# Editing a minibinder against a DUF309 protein

The target is a DUF309 domain-containing protein from Mesorhizobium.

Target sequence: MAVAIDEALSSNEFRWGIDLFNHGYYWEAHEAWEPIWHAAKQSTQHRLLFKGLILLAAAGVKLREGKRVAAARHATRAATLFRQVTDLPNRGFEAALGMKTAALAVYAEAAKTSPAVLRESMPGQPEPVFDFILAPKSESG

Starting binder: MPSSKERFVRLLRRQVERFAKERGPNDARAEADIRSLIELLRRHGLEEEVAEAEELFERVLRERA

Predicted structure:
Amino acid sequence: MAVAIDEALSSNEFRWGIDLFNHGYYWEAHEAWEPIWHAAKQSTQHRLLFKGLILLAAAGVKLREGKRVAAARHATRAATLFRQVTDLPNRGFEAALGMKTAALAVYAEAAKTSPAVLRESMPGQPEPVFDFILAPKSESG
Amino acid sequence: MPSSKERFVRLLRRQVERFAKERGPNDARAEADIRSLIELLRRHGLEEEVAEAEELFERVLRERA
Repeated sequence: MAVAIDEALSSNEFRWGIDLFNHGYYWEAHEAWEPIWHAAKQSTQHRLLFKGLILLAAAGVKLREGKRVAAARHATRAATLFRQVTDLPNRGFEAALGMKTAALAVYAEAAKTSPAVLRESMPGQPEPVFDFILAPKSESG
Repeated sequence: MPSSKERFVRLLRRQVERFAKERGPNDARAEADIRSLIELLRRHGLEEEVAEAEELFERVLRERA
């Protein structure tokens, strides 16, 4: 991935991960965000945000597998990182996520006790397990 | 090594090919899944990459109507 850190949140790869996450492709969202996370070594707030998103996706994988303890561990770590981002310069993060990073931390904590019913696996597309979506702003279309 | 998007294009192609070959109790779900994959990939600028699969899908739907 060769995207400058200042453009990472508007990148096609970031938004691909967003759409994957919202459709329940959590392993794939995790994979899509890892290169961006690695590329963000020189920006603490970006690195923390991307790591938090990766951990939240990992929690989604574990919830679908019925592994609530592992899911809670990942979700707690994600929430901690999102709270840290909230205390750092984060201009543009709300627009890129569709919510404040503090709100994202709250959603990550809620996933620890999520009442999401593990639905019977159906052929085809996975079912989302979170009751929120990430909705980048400023899409004209 | 194929990108994530390339892997999803291949997934779409496989799902459409299976849909074209087999009638089954999950046809409505398969149709919805294929439409969702096409929409997802189009959102990310892959209209040309999905065009052949989309054409086959639409042809099968017309034949079954």

All structures and binding outcomes here are computed predictions, with no measurements behind them.

## Step 1

Problem: How does the binder fare with glutamine in place of Phe8 and aspartate in place of Asn26?

Solution: Predicted binding is weaker, so the starting design stays. Phe8, on the binder's first helix, rested against target Trp16, Leu20, Tyr25 and Glu28, while Asn26, on the second, had no consistent partner. The variant cannot be placed reliably, and neither edit can be blamed alone.

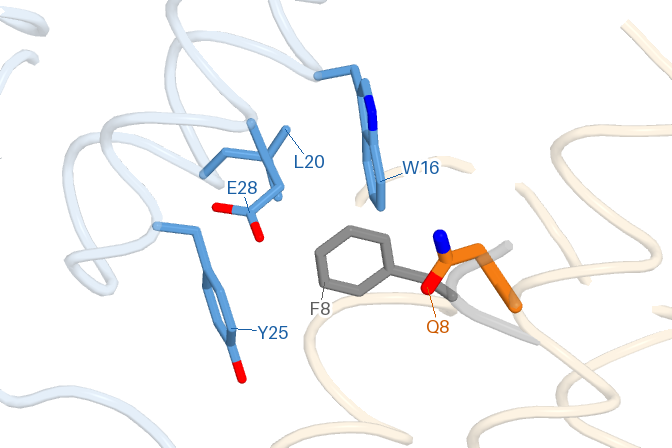
Glutamine (orange) in place of Phe8 (gray), overlaid on the earlier pose, with target Trp16, Leu20, Tyr25 and Glu28 (blue). The close-ups each come from a single predicted structure, whose polar contacts are dashed; the discussion ignores those that don't recur across predictions.

## Step 2

Problem: What about isoleucine in place of Phe8 and asparagine in place of Asp33?

Solution: This pair outperforms the start in silico and becomes the best design so far. Ile8 keeps target Trp16, Leu20 and Tyr25 but leaves Glu28. Asn33 still meets target Gln125, losing the hydrogen bond to its backbone and the contact with Gly124. Binder Leu11 now reaches target Tyr25 and Gly124, and binder Gln15 hydrogen-bonds to Gln125, so the first helix may sit more snugly.

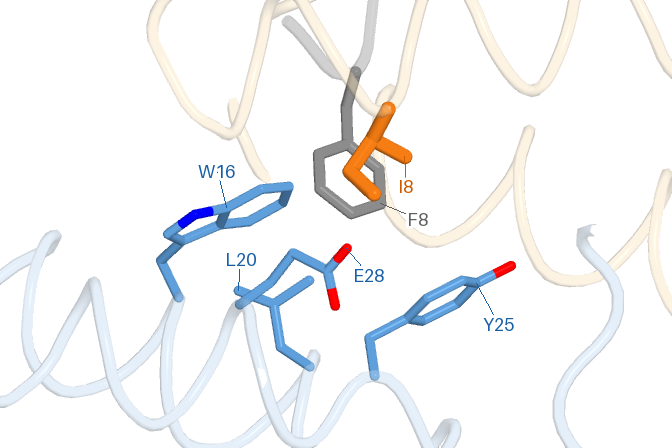
Isoleucine in place of Phe8, with target Trp16, Leu20, Tyr25 and Glu28.

## Step 3

Problem: What follows from methionine in place of Ala30 and phenylalanine in place of Leu37?

Solution: Predicted binding is far weaker, and the pair is dropped. Ala30 only grazed target Gln125, while Leu37 lay against target Tyr25. Larger side chains may crowd the second helix here, though no dependable structure confirms it.

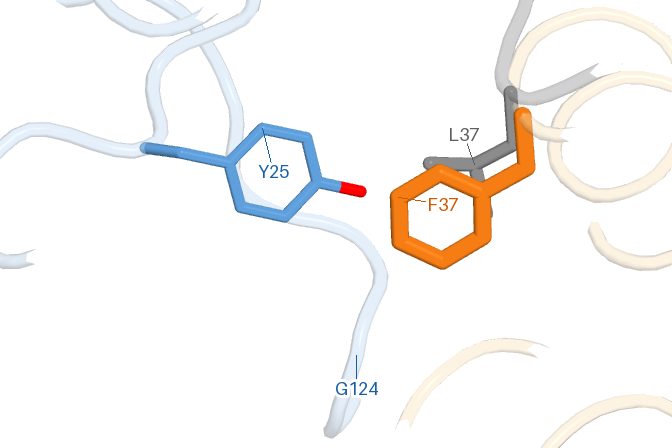
Phenylalanine in place of Leu37, with target Tyr25 and Gly124.

## Step 4

Problem: What happens with phenylalanine in place of Ser4 and isoleucine in place of Gln15?

Solution: The variant badly underperforms the best design so far in silico. Ser4 hydrogen-bonded to target Trp16, and Gln15 to target Gln125 and the Pro123 backbone. Neither new side chain can form such bonds, but with the binder's position uncertain, poor shape fit is just as plausible a cause.

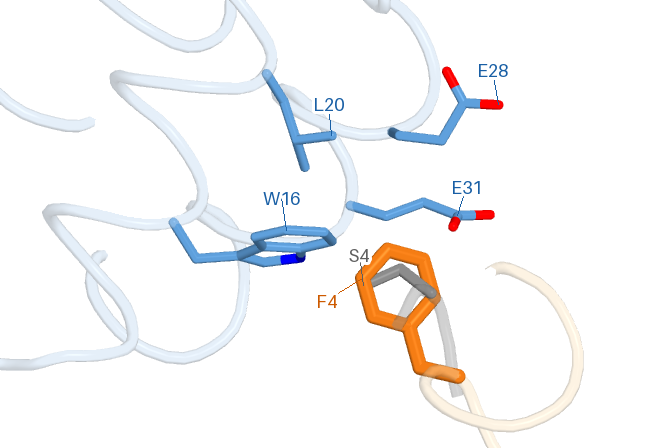
Phenylalanine in place of Ser4, overlaid on the earlier pose, with target Trp16, Leu20, Glu28 and Glu31.

## Step 5

Problem: How do arginine in place of Gln15 and tyrosine in place of Arg18 affect the design?

Solution: They are predicted to diminish binding and are not kept. Arg15 touches target Gly124 and Gln125 without glutamine's hydrogen bonds, and Tyr18 loses a faint contact with target Pro123. Binder Asn26 leaves target Met122, while binder Arg29 loses its bond to the target's Glu120 backbone and approaches Arg119, where like charges may repel.

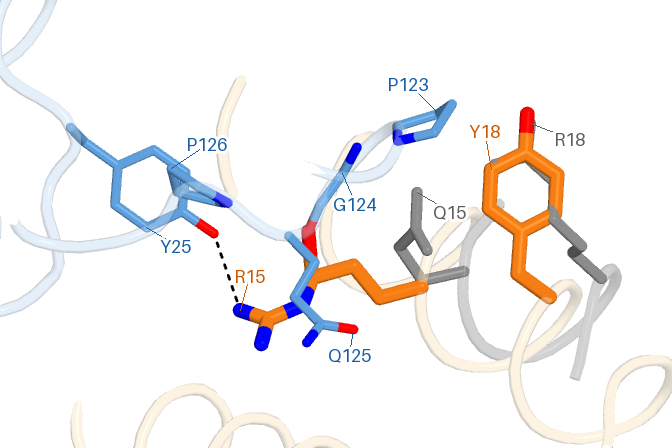
Arginine in place of Gln15 and tyrosine in place of Arg18, with target Tyr25 and Pro123 through Pro126.

## Step 6

Problem: What comes of alanine in place of Leu40 and asparagine in place of His44?

Solution: Predicted binding is much weaker. Leu40 covered target Trp16, Asp19 and His23; His44 met target Arg15 and Trp16 and hydrogen-bonded to Asp19. The smaller replacements probably leave this target helix poorly covered, and no convincing complex emerges.

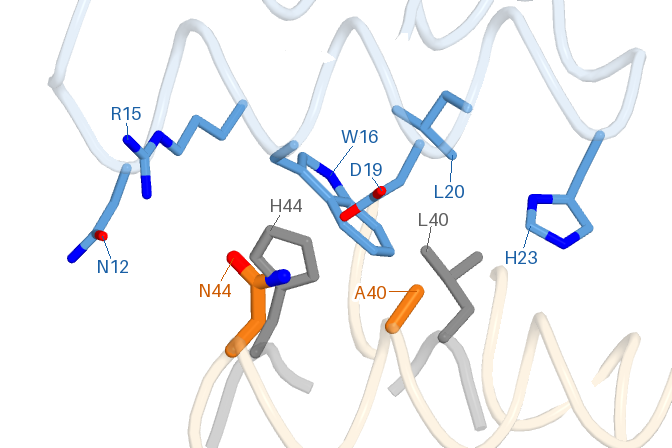
Alanine in place of Leu40 and asparagine in place of His44, with target Arg15, Trp16, Asp19 and His23.

## Step 7

Problem: And valine in place of Leu40, with arginine in place of Leu41?

Solution: These edits are predicted to diminish binding sharply. Both leucines leaned on target Trp16. Valine has less reach, and arginine brings a charge to a hydrophobic contact; either might explain why the binder finds no clear position.

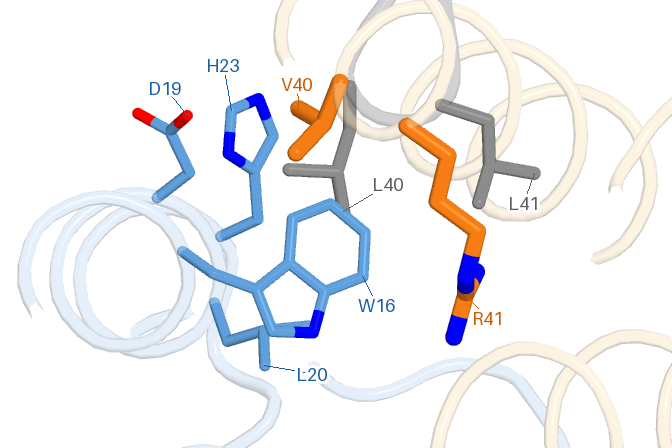
Valine in place of Leu40 and arginine in place of Leu41, with target Trp16, Asp19, Leu20 and His23.

## Step 8

Problem: What is the effect of phenylalanine in place of Leu41 and arginine in place of His44?

Solution: In silico, the pair underperforms by a wide margin. Both original residues touched target Trp16, and the new contacts are uncertain. Phenylalanine may crowd that ring, and arginine may be repelled by target Arg15.

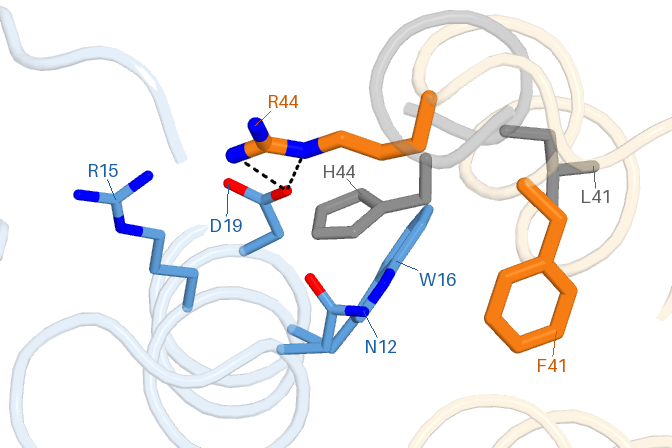
Phenylalanine in place of Leu41 and arginine in place of His44, with target Asn12, Arg15, Trp16 and Asp19.

## Step 9

Problem: How does the design respond to glutamate in place of Arg7 and glycine in place of Ala30?

Solution: Predicted binding is far weaker, with no trustworthy bound arrangement. Arg7 formed a salt bridge with target Glu31, which glutamate would be expected to repel. Ala30 hardly met the target, but glycine could loosen the binder's second helix.

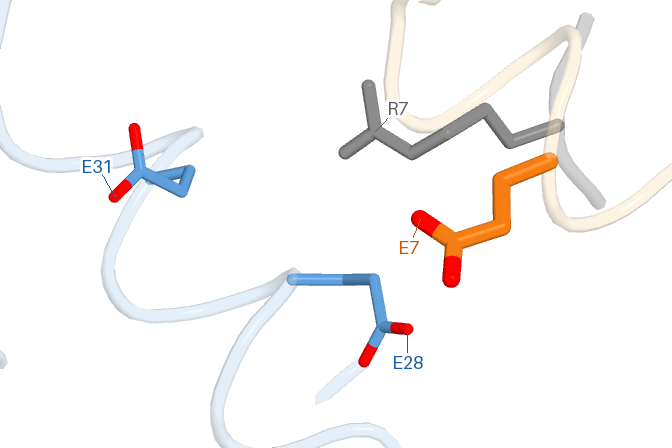
Glutamate in place of Arg7, with target Glu28 and Glu31.

## Step 10

Problem: What do lysine in place of Gln15 and histidine in place of Ser36 do?

Solution: They are predicted to diminish binding greatly. Gln15 bonded to the target loop at Pro123 and Gln125, and Ser36 to target His23. The new contacts are unresolved, but lysine repeats the positive charge tried in step 5, and histidine's ring may fit poorly.

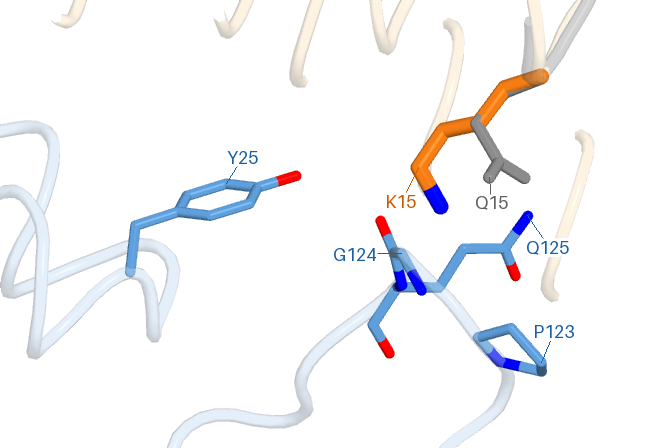
Lysine in place of Gln15, overlaid on the earlier pose, with target Tyr25, Pro123, Gly124 and Gln125.

## Step 11

Problem: Where do glutamate in place of Asn26 and tyrosine in place of Leu37 lead?

Solution: To much weaker predicted binding and no settled complex. Asn26 touched target Met122, and Leu37 target Tyr25. Together with step 3, this suggests that position 37 has little room for a ring, although neither step isolates that edit.

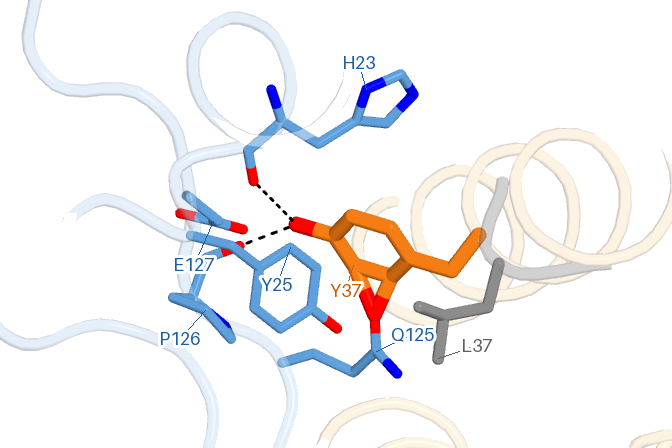
Tyrosine in place of Leu37, with target His23, Tyr25 and Gln125 through Glu127.

## Step 12

Problem: What results from lysine in place of Leu11 and tyrosine in place of Asn33?

Solution: The variant heavily underperforms in silico, leaving step 2's binder the best design so far. Leu11 sat against target Tyr25 and Gly124, and Asn33 against target Gln125. Charge at the former or bulk at the latter may disrupt the fit; no reliable model distinguishes them.

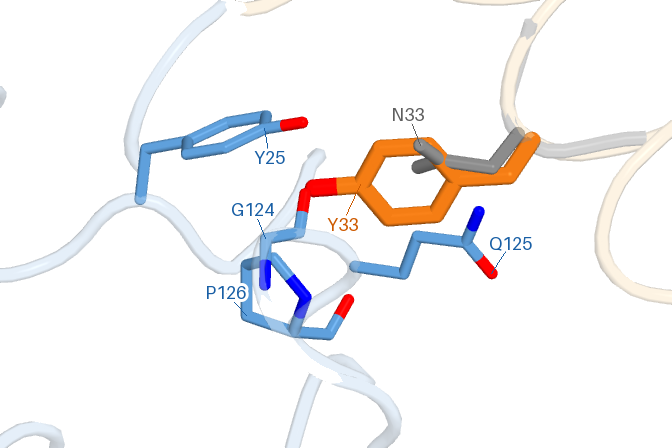
Tyrosine in place of Asn33, overlaid on the earlier pose, with target Tyr25, Gly124, Gln125 and Pro126.

## Step 13

Problem: What happens with glutamate in place of Gln15 and tyrosine in place of His44?

Solution: Predicted binding is stronger, and both edits carry forward. Tyr44 keeps histidine's hydrogen bond to target Asp19 and its contacts with Arg15 and Trp16, adds bonds to their backbone, and reaches Asn12. This broader coverage may explain the gain. Glu15 gives up glutamine's hydrogen bonds and rests against target Gly124, while binder Arg7 moves its salt bridge from target Glu31 to Glu28.

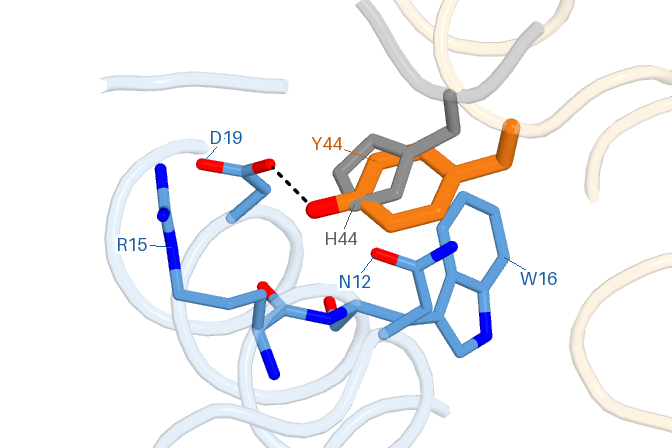
Tyrosine in place of His44, with target Asn12, Arg15, Trp16 and Asp19.

## Step 14

Problem: How about leucine in place of Ser4 and methionine in place of Leu41?

Solution: The pair is predicted to boost binding and is kept. Ser4 hydrogen-bonded to target Trp16 and touched Glu28; Leu4 instead spreads across target Asn12, Glu13 and Trp16, plausibly burying more surface. Met41 loses leucine's contact with Trp16.

The binder also shifts, which complicates assigning credit. Its Arg14 takes over from Arg7 in the salt bridge to target Glu28, and its Leu40 gains target His23. Binder Lys5 and Ile8 leave target Trp16 and Leu20, respectively.

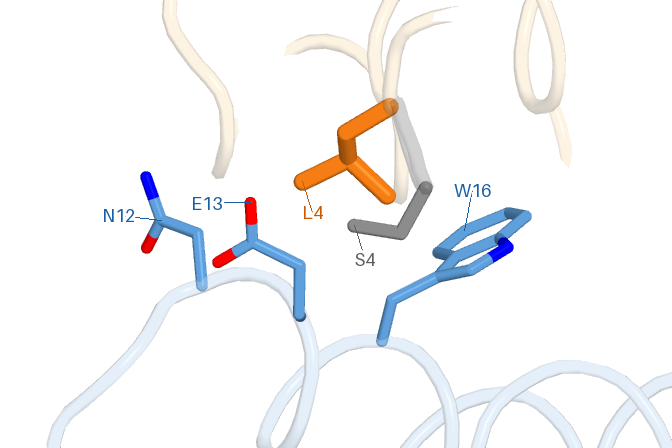
Leucine in place of Ser4, with the old binder overlaid on the new pose, beside target Asn12, Glu13 and Trp16.

## Step 15

Problem: What follows from alanine in place of Glu15 and histidine in place of Tyr44?

Solution: Predicted binding is far weaker, so both are discarded. Glu15 had come to lie against target Tyr25, and Tyr44 engaged target Asn12, Arg15, Trp16 and Asp19. The variant has no clear placement. Earlier designs tolerated His44, so either the shifted binder depends more on tyrosine or shortening residue 15 may be costly.

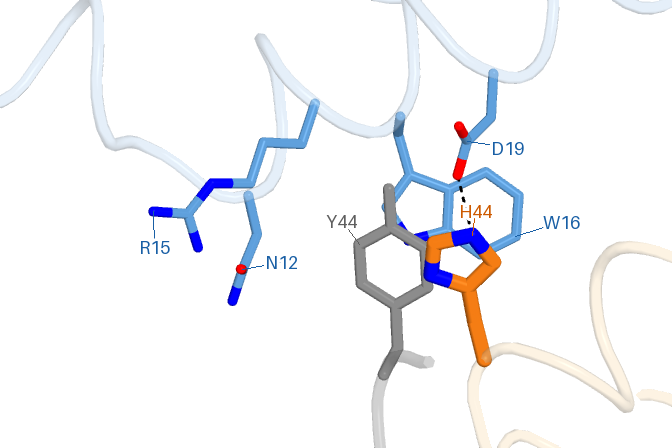
Histidine in place of Tyr44, with target Asn12, Arg15, Trp16 and Asp19.

## Step 16

Problem: How does the binder fare with glutamine in place of Ile8 and isoleucine in place of Ser36?

Solution: It outperforms the best design so far in silico, and both edits stay. Gln8 retains contact with target Trp16, while Ile36 settles against target His23, which serine by now only brushed. That added packing may help. Binder Met41 gains target Trp16, though binder Arg43 loses its salt bridge to target Asp19. Glutamine at position 8 also appeared in step 1, so its partner edit or surroundings seem to matter.

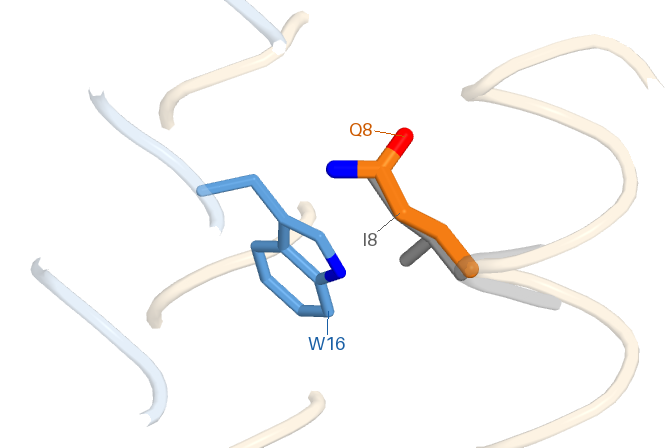
Glutamine in place of Ile8, with target Trp16.

## What this target wants

Step 16 gives the best design overall, with far stronger predicted binding than the start. It carries Leu4, Gln8, Glu15, Asn33, Ile36, Met41 and Tyr44.

Final binder: MPSLKERQVRLLRREVERFAKERGPNDARAEANIRILIELMRRYGLEEEVAEAEELFERVLRERA

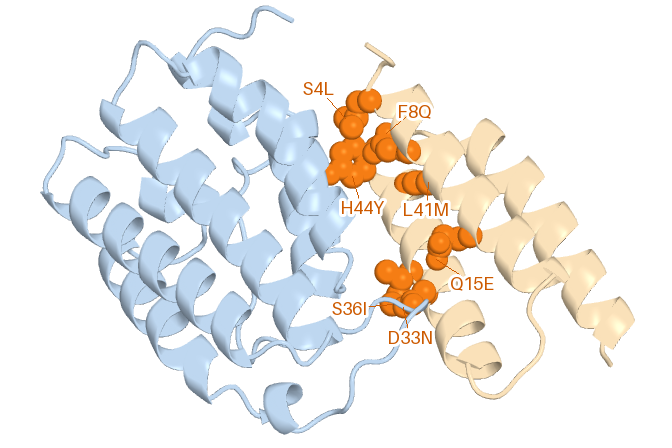
The final complex, with the target pale blue, the binder pale orange and side chains that differ from the start as orange spheres.

The predictions favor surrounding target Trp16 with binder Leu4, Leu40, methionine or leucine at 41, and glutamine or isoleucine at 8. At 44 they favor tyrosine, which both covers the target helix and hydrogen-bonds to its backbone and Asp19.

Around target Tyr25, they favor binder Leu11 and Leu37, plus Glu15, which hydrogen-bonds to it in the final model. Binder Ile36 offers a nonpolar surface to target His23, and the compact, polar Asn33 bonds to the target loop at Gln125 and the Pro126 backbone.

Because edits came in pairs, the cautions are inferences. The predictions disfavor binders with rings at 33 or 37, smaller residues at 40, positive charge at 11, 15, 41 or 44, or negative charge at 7 or 26.